Student: The target is peptidoglycan-associated lipoprotein from Alphaproteobacteria.

Target sequence: MNLIRPLAFGLMALGLAACSTNTPETTSVAPAPQSLDPSSVAYFNAEVGDRVFFGTDRSTLDVEAQSTLRRQAAWLLDNPTRTAVIEGHADERGTREYNLALGARRASAVRNFLVAEGVPAGRLSSVTFGKERPEALCSAESCWSLNRRGVTVMTDGPTS

Starting minibinder: SALEKLSEAYNRLGKAYFSDYLYFKKKGDPKMAAIAFQMWFKAMDAKDAVDDRIEYLKQKGLMQ

Here is the predicted structure of the unmutated complex.
Amino acid sequence: MNLIRPLAFGLMALGLAACSTNTPETTSVAPAPQSLDPSSVAYFNAEVGDRVFFGTDRSTLDVEAQSTLRRQAAWLLDNPTRTAVIEGHADERGTREYNLALGARRASAVRNFLVAEGVPAGRLSSVTFGKERPEALCSAESCWSLNRRGVTVMTDGPTS
Amino acid sequence: SALEKLSEAYNRLGKAYFSDYLYFKKKGDPKMAAIAFQMWFKAMDAKDAVDDRIEYLKQKGLMQ
């Protein structure tokens, strides 16, 4: 039934790749300052920036967030076949349902900004994970600040 | 500051509307739940506007 969560078993199987490398691997050996293809998702994540951050209980985009989102919009316009999902996230404080709604507001703020910068609305969707997918797992501001985020995730399928 | 107190007031108002949303959602009253959710959204919009003003004043050195 739903006892086998696909996410959990998939992560378990792939998590073991971190135990030891069976062979000398070519894992990004040093993120050598090599030229990434500017149209790639790797370039987007590394050079454009895939995420913005929020203050406690806020969904306001500060100046740094707006700068990042302008770069995201420019990249999306230069790469017109890409689609993305905007994920909204919260830190652990508060109820699950409130944080789902707060994440929805954060995702909406990011999506609306990108549309205002010219990205066609049909290329963007949004989802909220509330506090269910933390980036960092401690009960301190150093973790909470990393969790209060909006993440632009490229969708690679034909619908994406 | 007075703006910071206003931001907190809108935050408390938003929490109250969110509590109403949960109440009506549990009661199976989708019309009242939608109204409460919309009021929560408006209260949080007001809070965000105040917080934007606070951030602007701090960036201009007009607020601590």

All structures here, and all verdicts on whether binding rises, falls or holds, are computed rather than measured.

Does the binder swap F18I reduce predicted binding?

Tutor: Yes, sharply. F18, on the binder's first helix, rests against the target's E97, Y98 and A101. With isoleucine, no reliable bound arrangement emerges. A shorter, branched side chain probably cannot cover that helical surface as the flat ring does.

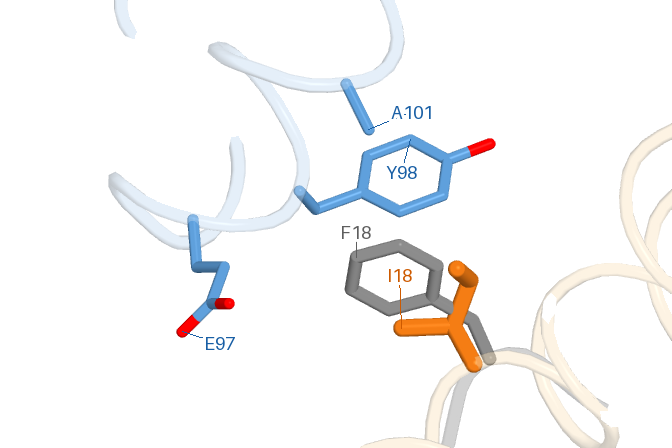
F18I overlaid on the earlier pose near E97, Y98 and A101, with the old side chain gray, the new one orange and target residues blue. Dashes in these pictures mark polar contacts in a single prediction; the text follows the consensus of the predictions, so the two can differ.

Student: Should W40Q be avoided?

Tutor: Yes, predicted binding drops steeply. W40, on the second helix, lies against the target's Y98, A101 and R105. Polar glutamine offers much less surface, which may be why the binder's placement becomes uncertain.

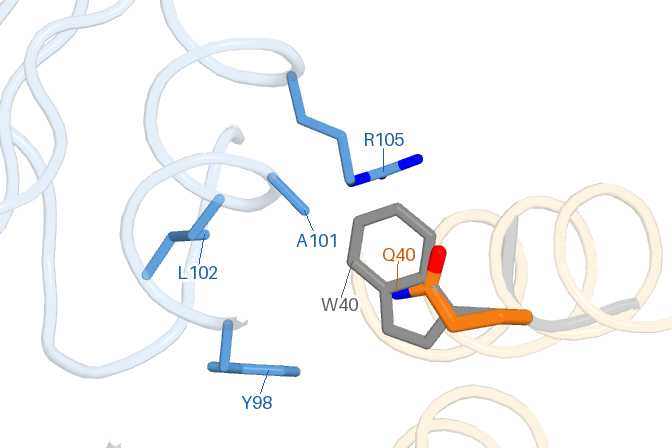
W40Q overlaid on the earlier pose, beside the target's Y98, A101, L102 and R105.

Student: Is the W40V variant predicted to be the better binder?

Tutor: No, far worse, again without a dependable pose. Valine is nonpolar but short, so greasiness alone seems insufficient here. We keep the starting sequence.

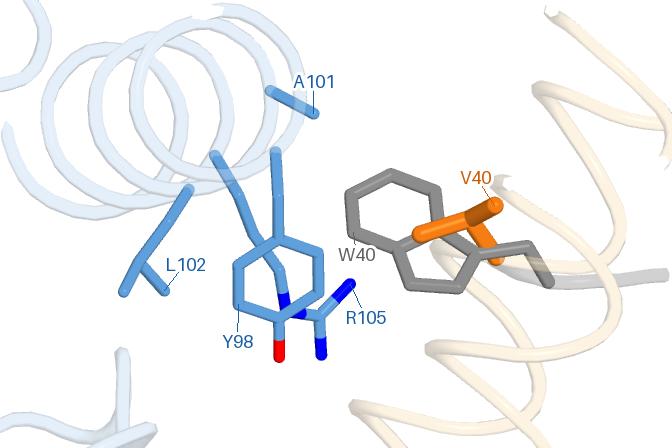
W40V with the target's Y98, A101, L102 and R105.

Student: How would you rate E55K?

Tutor: Beneficial, most likely, and it becomes the working design. E55, late in the second helix, forms a salt bridge with the target's R58, whereas lysine makes no lasting contact. Losing that bridge does not explain the predicted gain.

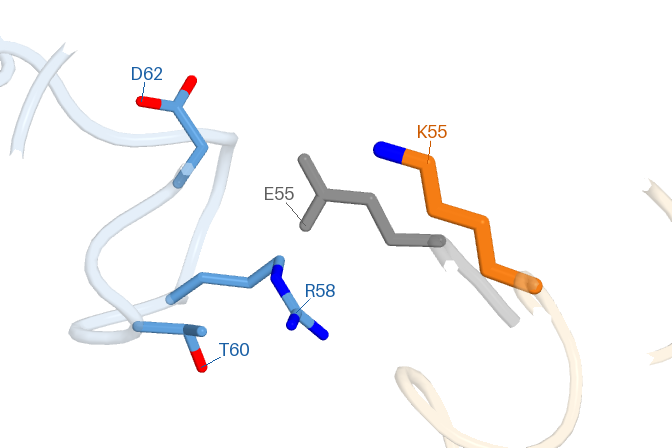
E55K near the target's R58, T60 and D62.

Student: Characterise the binding outcome of L22A with D48Y.

Tutor: Severely impaired, by prediction, with no trustworthy pose. The binder's L22 leans on the target's E97. Its D48 now pairs with the target's R58 and R105 and hydrogen-bonds to T60 and the S59 backbone. Alanine shortens one side chain and tyrosine removes the other's charge, so either could be responsible.

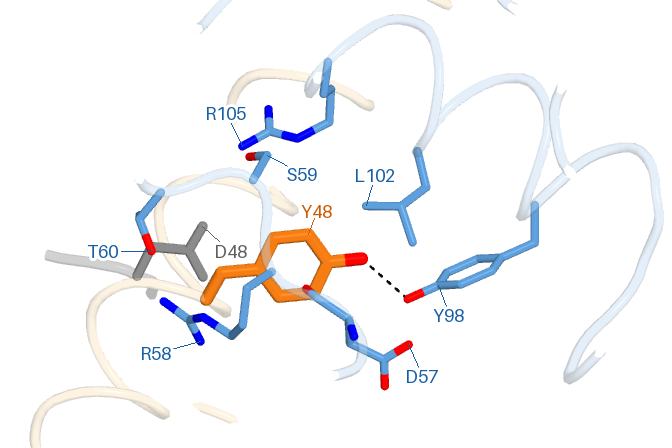
D48Y among target residues including R58, S59, T60 and R105.

Student: Does D48G with D52N reduce binding?

Tutor: Yes, heavily in the prediction, and the pose is unresolved. Glycine removes the side chain behind D48's polar network and may loosen the helix. Asparagine neutralises D52, which pairs with the target's R58. Removing acids beside arginines is a plausible cause, though the swaps cannot be separated.

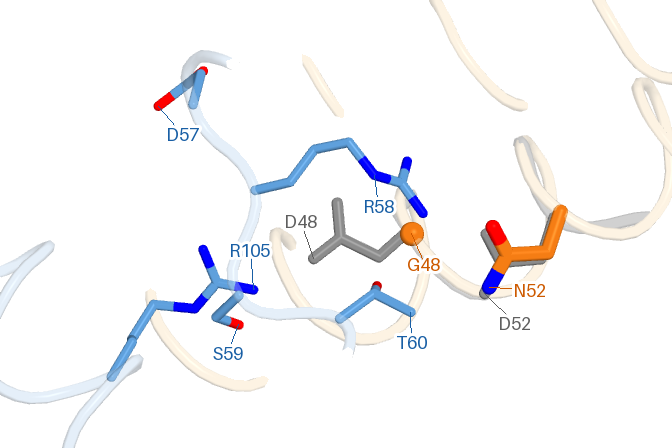
D48G and D52N overlaid on the earlier pose, near the target's R58, S59, T60 and R105.

Student: Should K47R be avoided?

Tutor: No, it boosts predicted binding and joins the working design. K47, on the second helix, has no steady partner. Arginine forms a salt bridge with the target's loop residue D57 and hydrogen-bonds to its backbone. Its broad charged tip apparently outweighs both the nearby positive charge of the target's R105 and the loss of the binder's D48 bond to T60.

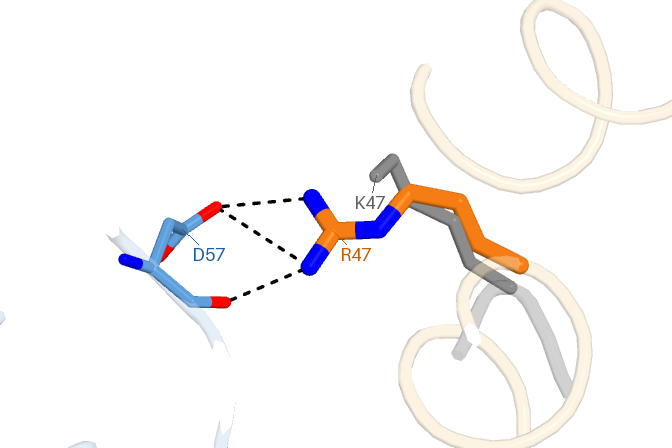
K47R with the target's D57.

Student: Is the variant with F41L and K55E predicted to be better?

Tutor: Yes, better, and both swaps carry forward. F41 lies against the target's R105 and S108, while leucine only grazes R105. The binder shifts, and the restored E55 now meets the target's D62 and hydrogen-bonds to the V63 backbone.

The binder's S7 and N11 also gain hydrogen bonds, to the target's R58 and D57 respectively. Meanwhile, its F37 leaves A101, W40 leaves Y98, and R47 loses the D57 salt bridge. The new pose may explain why glutamate now suits position 55, but neither swap earns the credit alone.

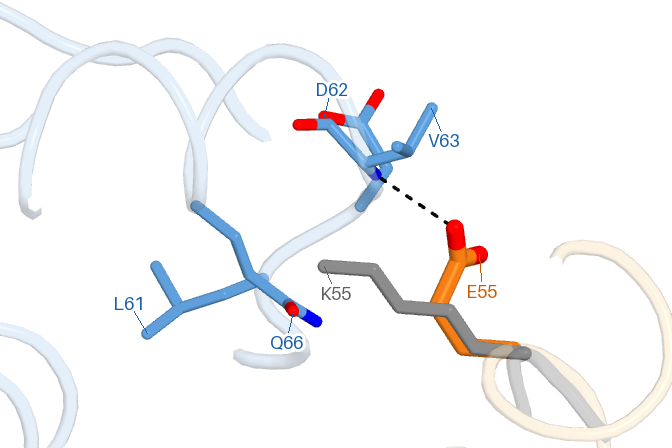
K55E beside the target's L61, D62, V63 and Q66, with the old binder overlaid on the new pose.

Student: How would you rate R53Q?

Tutor: Neutral, most likely. Neither residue at this second-helix position keeps contact with the target, consistent with the comparable prediction. The working design retains R53.

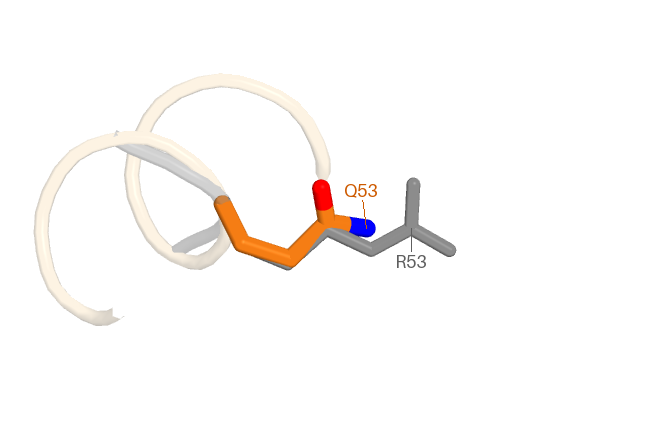
R53Q, with no target residue close enough to show.

Student: Characterise the outcome of M44D with D48Y.

Tutor: Greatly impaired predicted binding. On the second helix, M44 rests on the target's R105, and aspartate makes a salt bridge there instead. But Y48 gives up D48's bridge to R105 and hydrogen bond to S59, merely lying against the target's S59, T60 and A109. The binder's N11 and R47 also lose bonds to that loop. A new charge pair evidently need not compensate for a disrupted network.

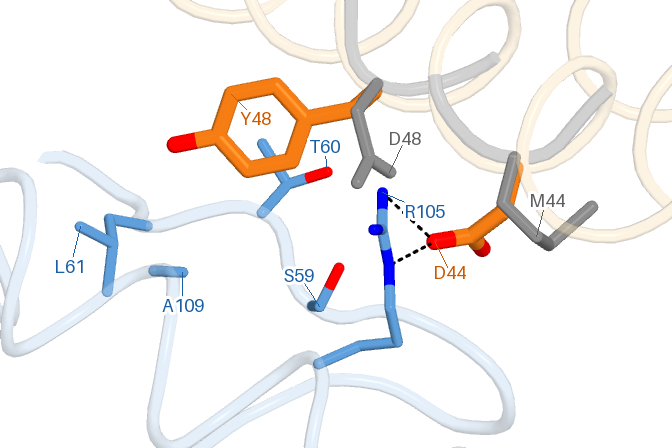
M44D and D48Y with the target's S59, T60, L61, R105 and A109.

Student: Does G14A reduce binding?

Tutor: Yes, the predicted loss is large. Neither residue at this first-helix position steadily touches the target, yet the binder's N11 loses its hydrogen bond to the target's D57. The added methyl might disturb the binder's own packing, but the contacts leave so large an effect unexplained.

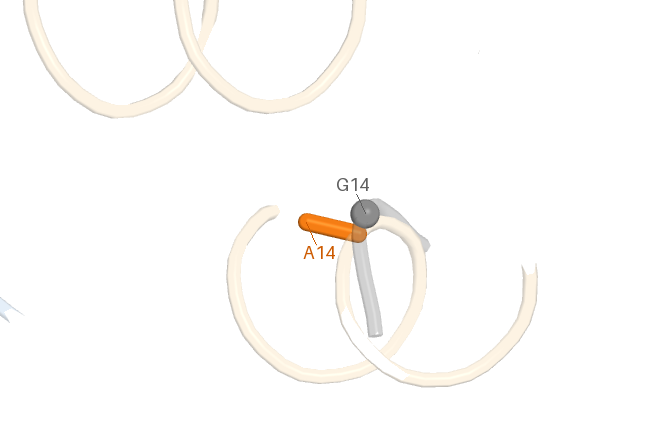
G14A, with no target residue near enough to draw.

Student: Should M44Q be avoided?

Tutor: Yes, predicted binding drops. Glutamine still lies against the target's R105, but the binder's S7 and N11 let go of R58, and its R47 loses a bond to S59. A polar amide here may unsettle the fit along that loop.

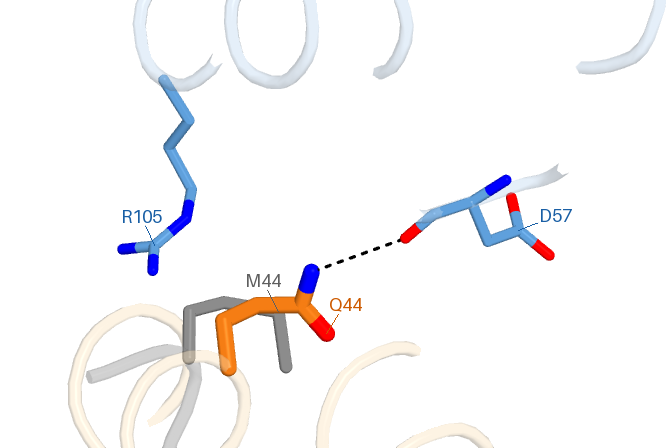
M44Q with the target's D57 and R105.

Student: Is the variant with L41M, R47K and E55S predicted to be better?

Tutor: No, worse. M41 sits more fully on the target's R105, and a shifted pose restores the binder's F37 and W40 contacts with the target helix. However, K47 loses arginine's hold on the target's D57, R58 and S59, S55 loses glutamate's on D62 and V63, and the binder's S7 and N11 disengage. The loop contacts seem worth more than the recovered packing, though no single swap can be blamed.

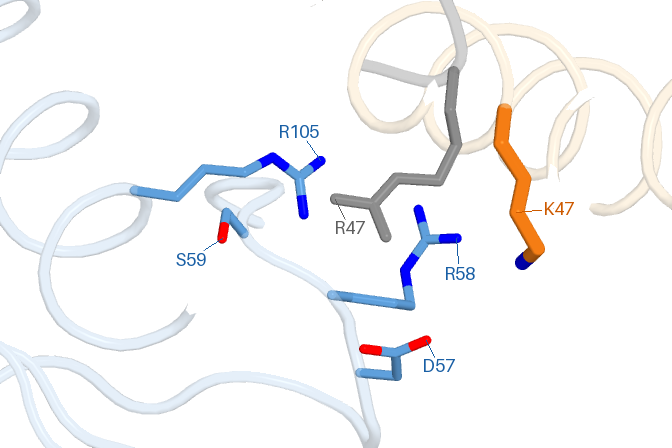
R47K near the target's D57, R58, S59 and R105.

Student: How would you rate F18Q?

Tutor: Very harmful, most likely. The ring's contacts with the target's E97, Y98 and A101 give way to an uncertain pose. A flexible polar side chain appears to be a poor substitute for that flat surface.

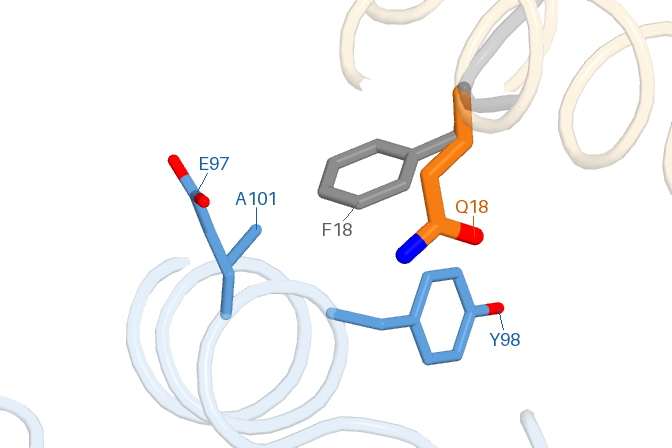
F18Q overlaid on the earlier pose, beside the target's E97, Y98 and A101.

Student: Characterise the outcome of W40Y, L41E and M44A together.

Tutor: Improved predicted binding, so all three enter the working design. Y40 keeps an aromatic ring on the target's A101 but releases R105. E41, like leucine, only brushes R105. A44 still touches R105 and adds a backbone hydrogen bond, perhaps because a small side chain allows a closer approach.

Elsewhere, the binder's K15 settles against the target's Y98 and its D48 against T60, while its S7 and N11 leave R58 and its Y21 leaves E97. The gain belongs to the combination.

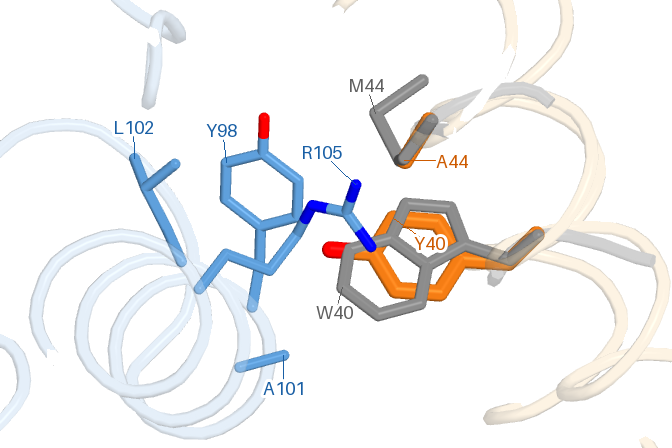
W40Y and M44A with the target's Y98, A101, L102 and R105.

Student: Does combining F18I, E41R and D52E reduce binding?

Tutor: Yes, drastically in the prediction, leaving no credible pose. E41 and D52 only skim the target's R105 and T60 respectively, whereas F18 covers E97, Y98 and A101. F18I is the likeliest cause, given its effect alone, although arginine near the target's R105 could add repulsion.

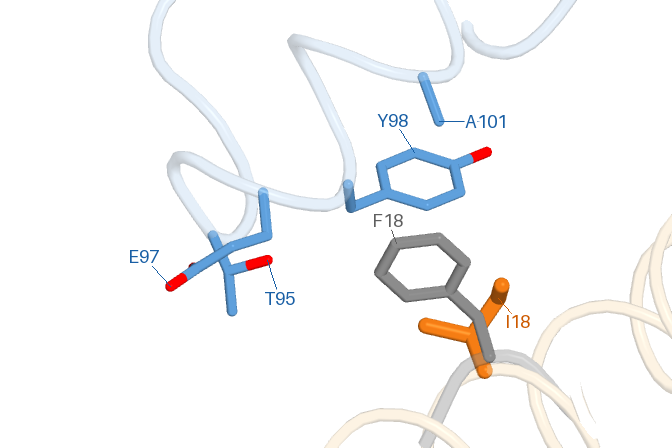
F18I overlaid on the earlier pose, near the target's T95, E97, Y98 and A101.

Student: Should F18L be avoided?

Tutor: Yes, predicted binding falls a long way. Leucine keeps the target's Y98 but loses E97 and A101, and a regained bond from the binder's S7 to R58 does not compensate. Together with isoleucine and glutamine, this suggests the site needs the ring's breadth.

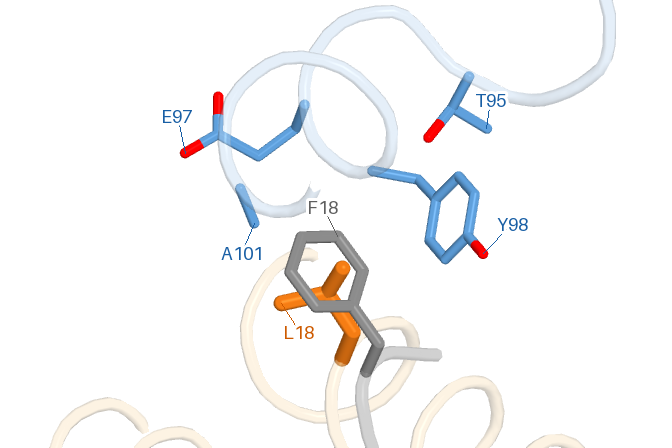
F18L with the target's T95, E97, Y98 and A101.

Student: Is the A44Q variant predicted to be the better binder?

Tutor: No, far worse. Glutamine still touches the target's R105, but the backbone hydrogen bond disappears. It also fares worse than methionine earlier, so polarity may matter here as well as size.

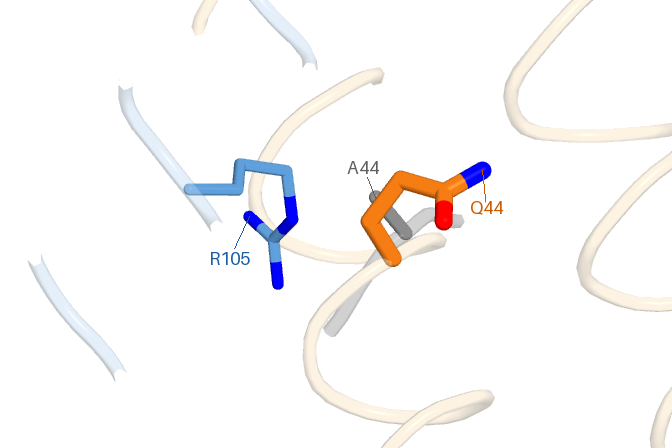
A44Q with the target's R105.

Student: How would you rate K15E?

Tutor: Harmful, most likely. K15, on the first helix, forms a salt bridge with the target's D57 and lies along Y98. Glutamate loses these contacts and brings a negative charge close to D57, so repulsion probably contributes.

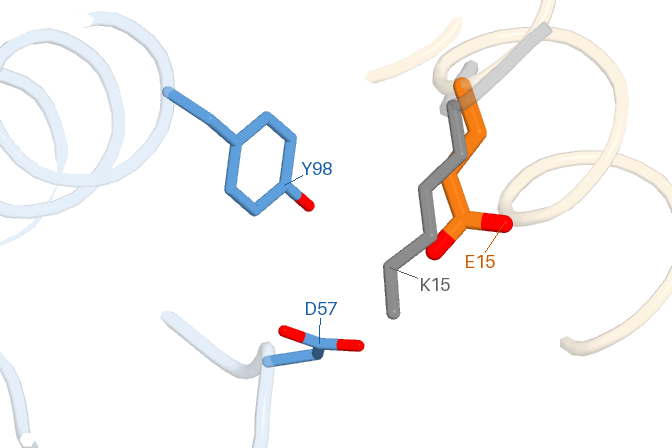
K15E with the target's D57 and Y98.

Student: Which design comes out best overall?

Tutor: The one carrying W40Y, F41E, M44A and K47R, with position 55 back at glutamate. It is predicted to bind far better than the start, with a confidently modelled interface.

Final sequence: SALEKLSEAYNRLGKAYFSDYLYFKKKGDPKMAAIAFQMYEKAADARDAVDDRIEYLKQKGLMQ

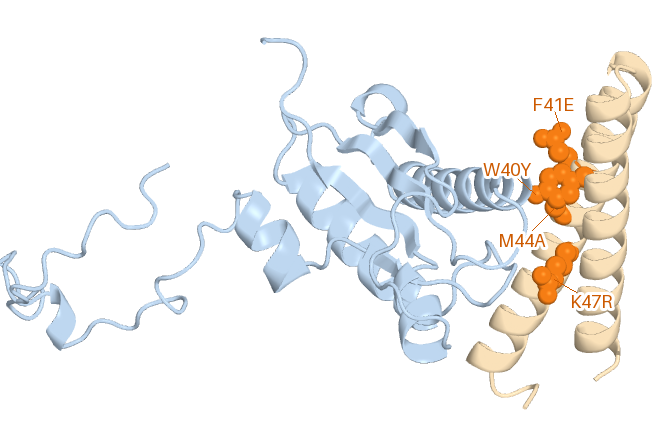
The final complex, with the target pale blue, the binder pale orange and side chains that differ from the start as orange spheres.

Student: What does this target want from a binder?

Tutor: The predictions favor aromatic cover on the target helix bearing E97, Y98 and A101: phenylalanine at binder position 18, flanked by L22, and tyrosine or tryptophan at 40. Beside the target's R105, they favor alanine at 44, with the acids D45 and D48 supplying salt bridges.

Along the target's loop, they favor polar partners. The binder's N11, K15 and R47 engage D57, its D48 and D51 meet R58, S59 and T60, and its E55 reaches D62 and V63, though that last preference seems to depend on the pose.

They disfavor replacing the ring at 18, valine or glutamine at 40, glutamine at 44, an acid at 15, and even alanine in place of G14. Removing D48 also looks costly, although it only ever changes alongside another swap.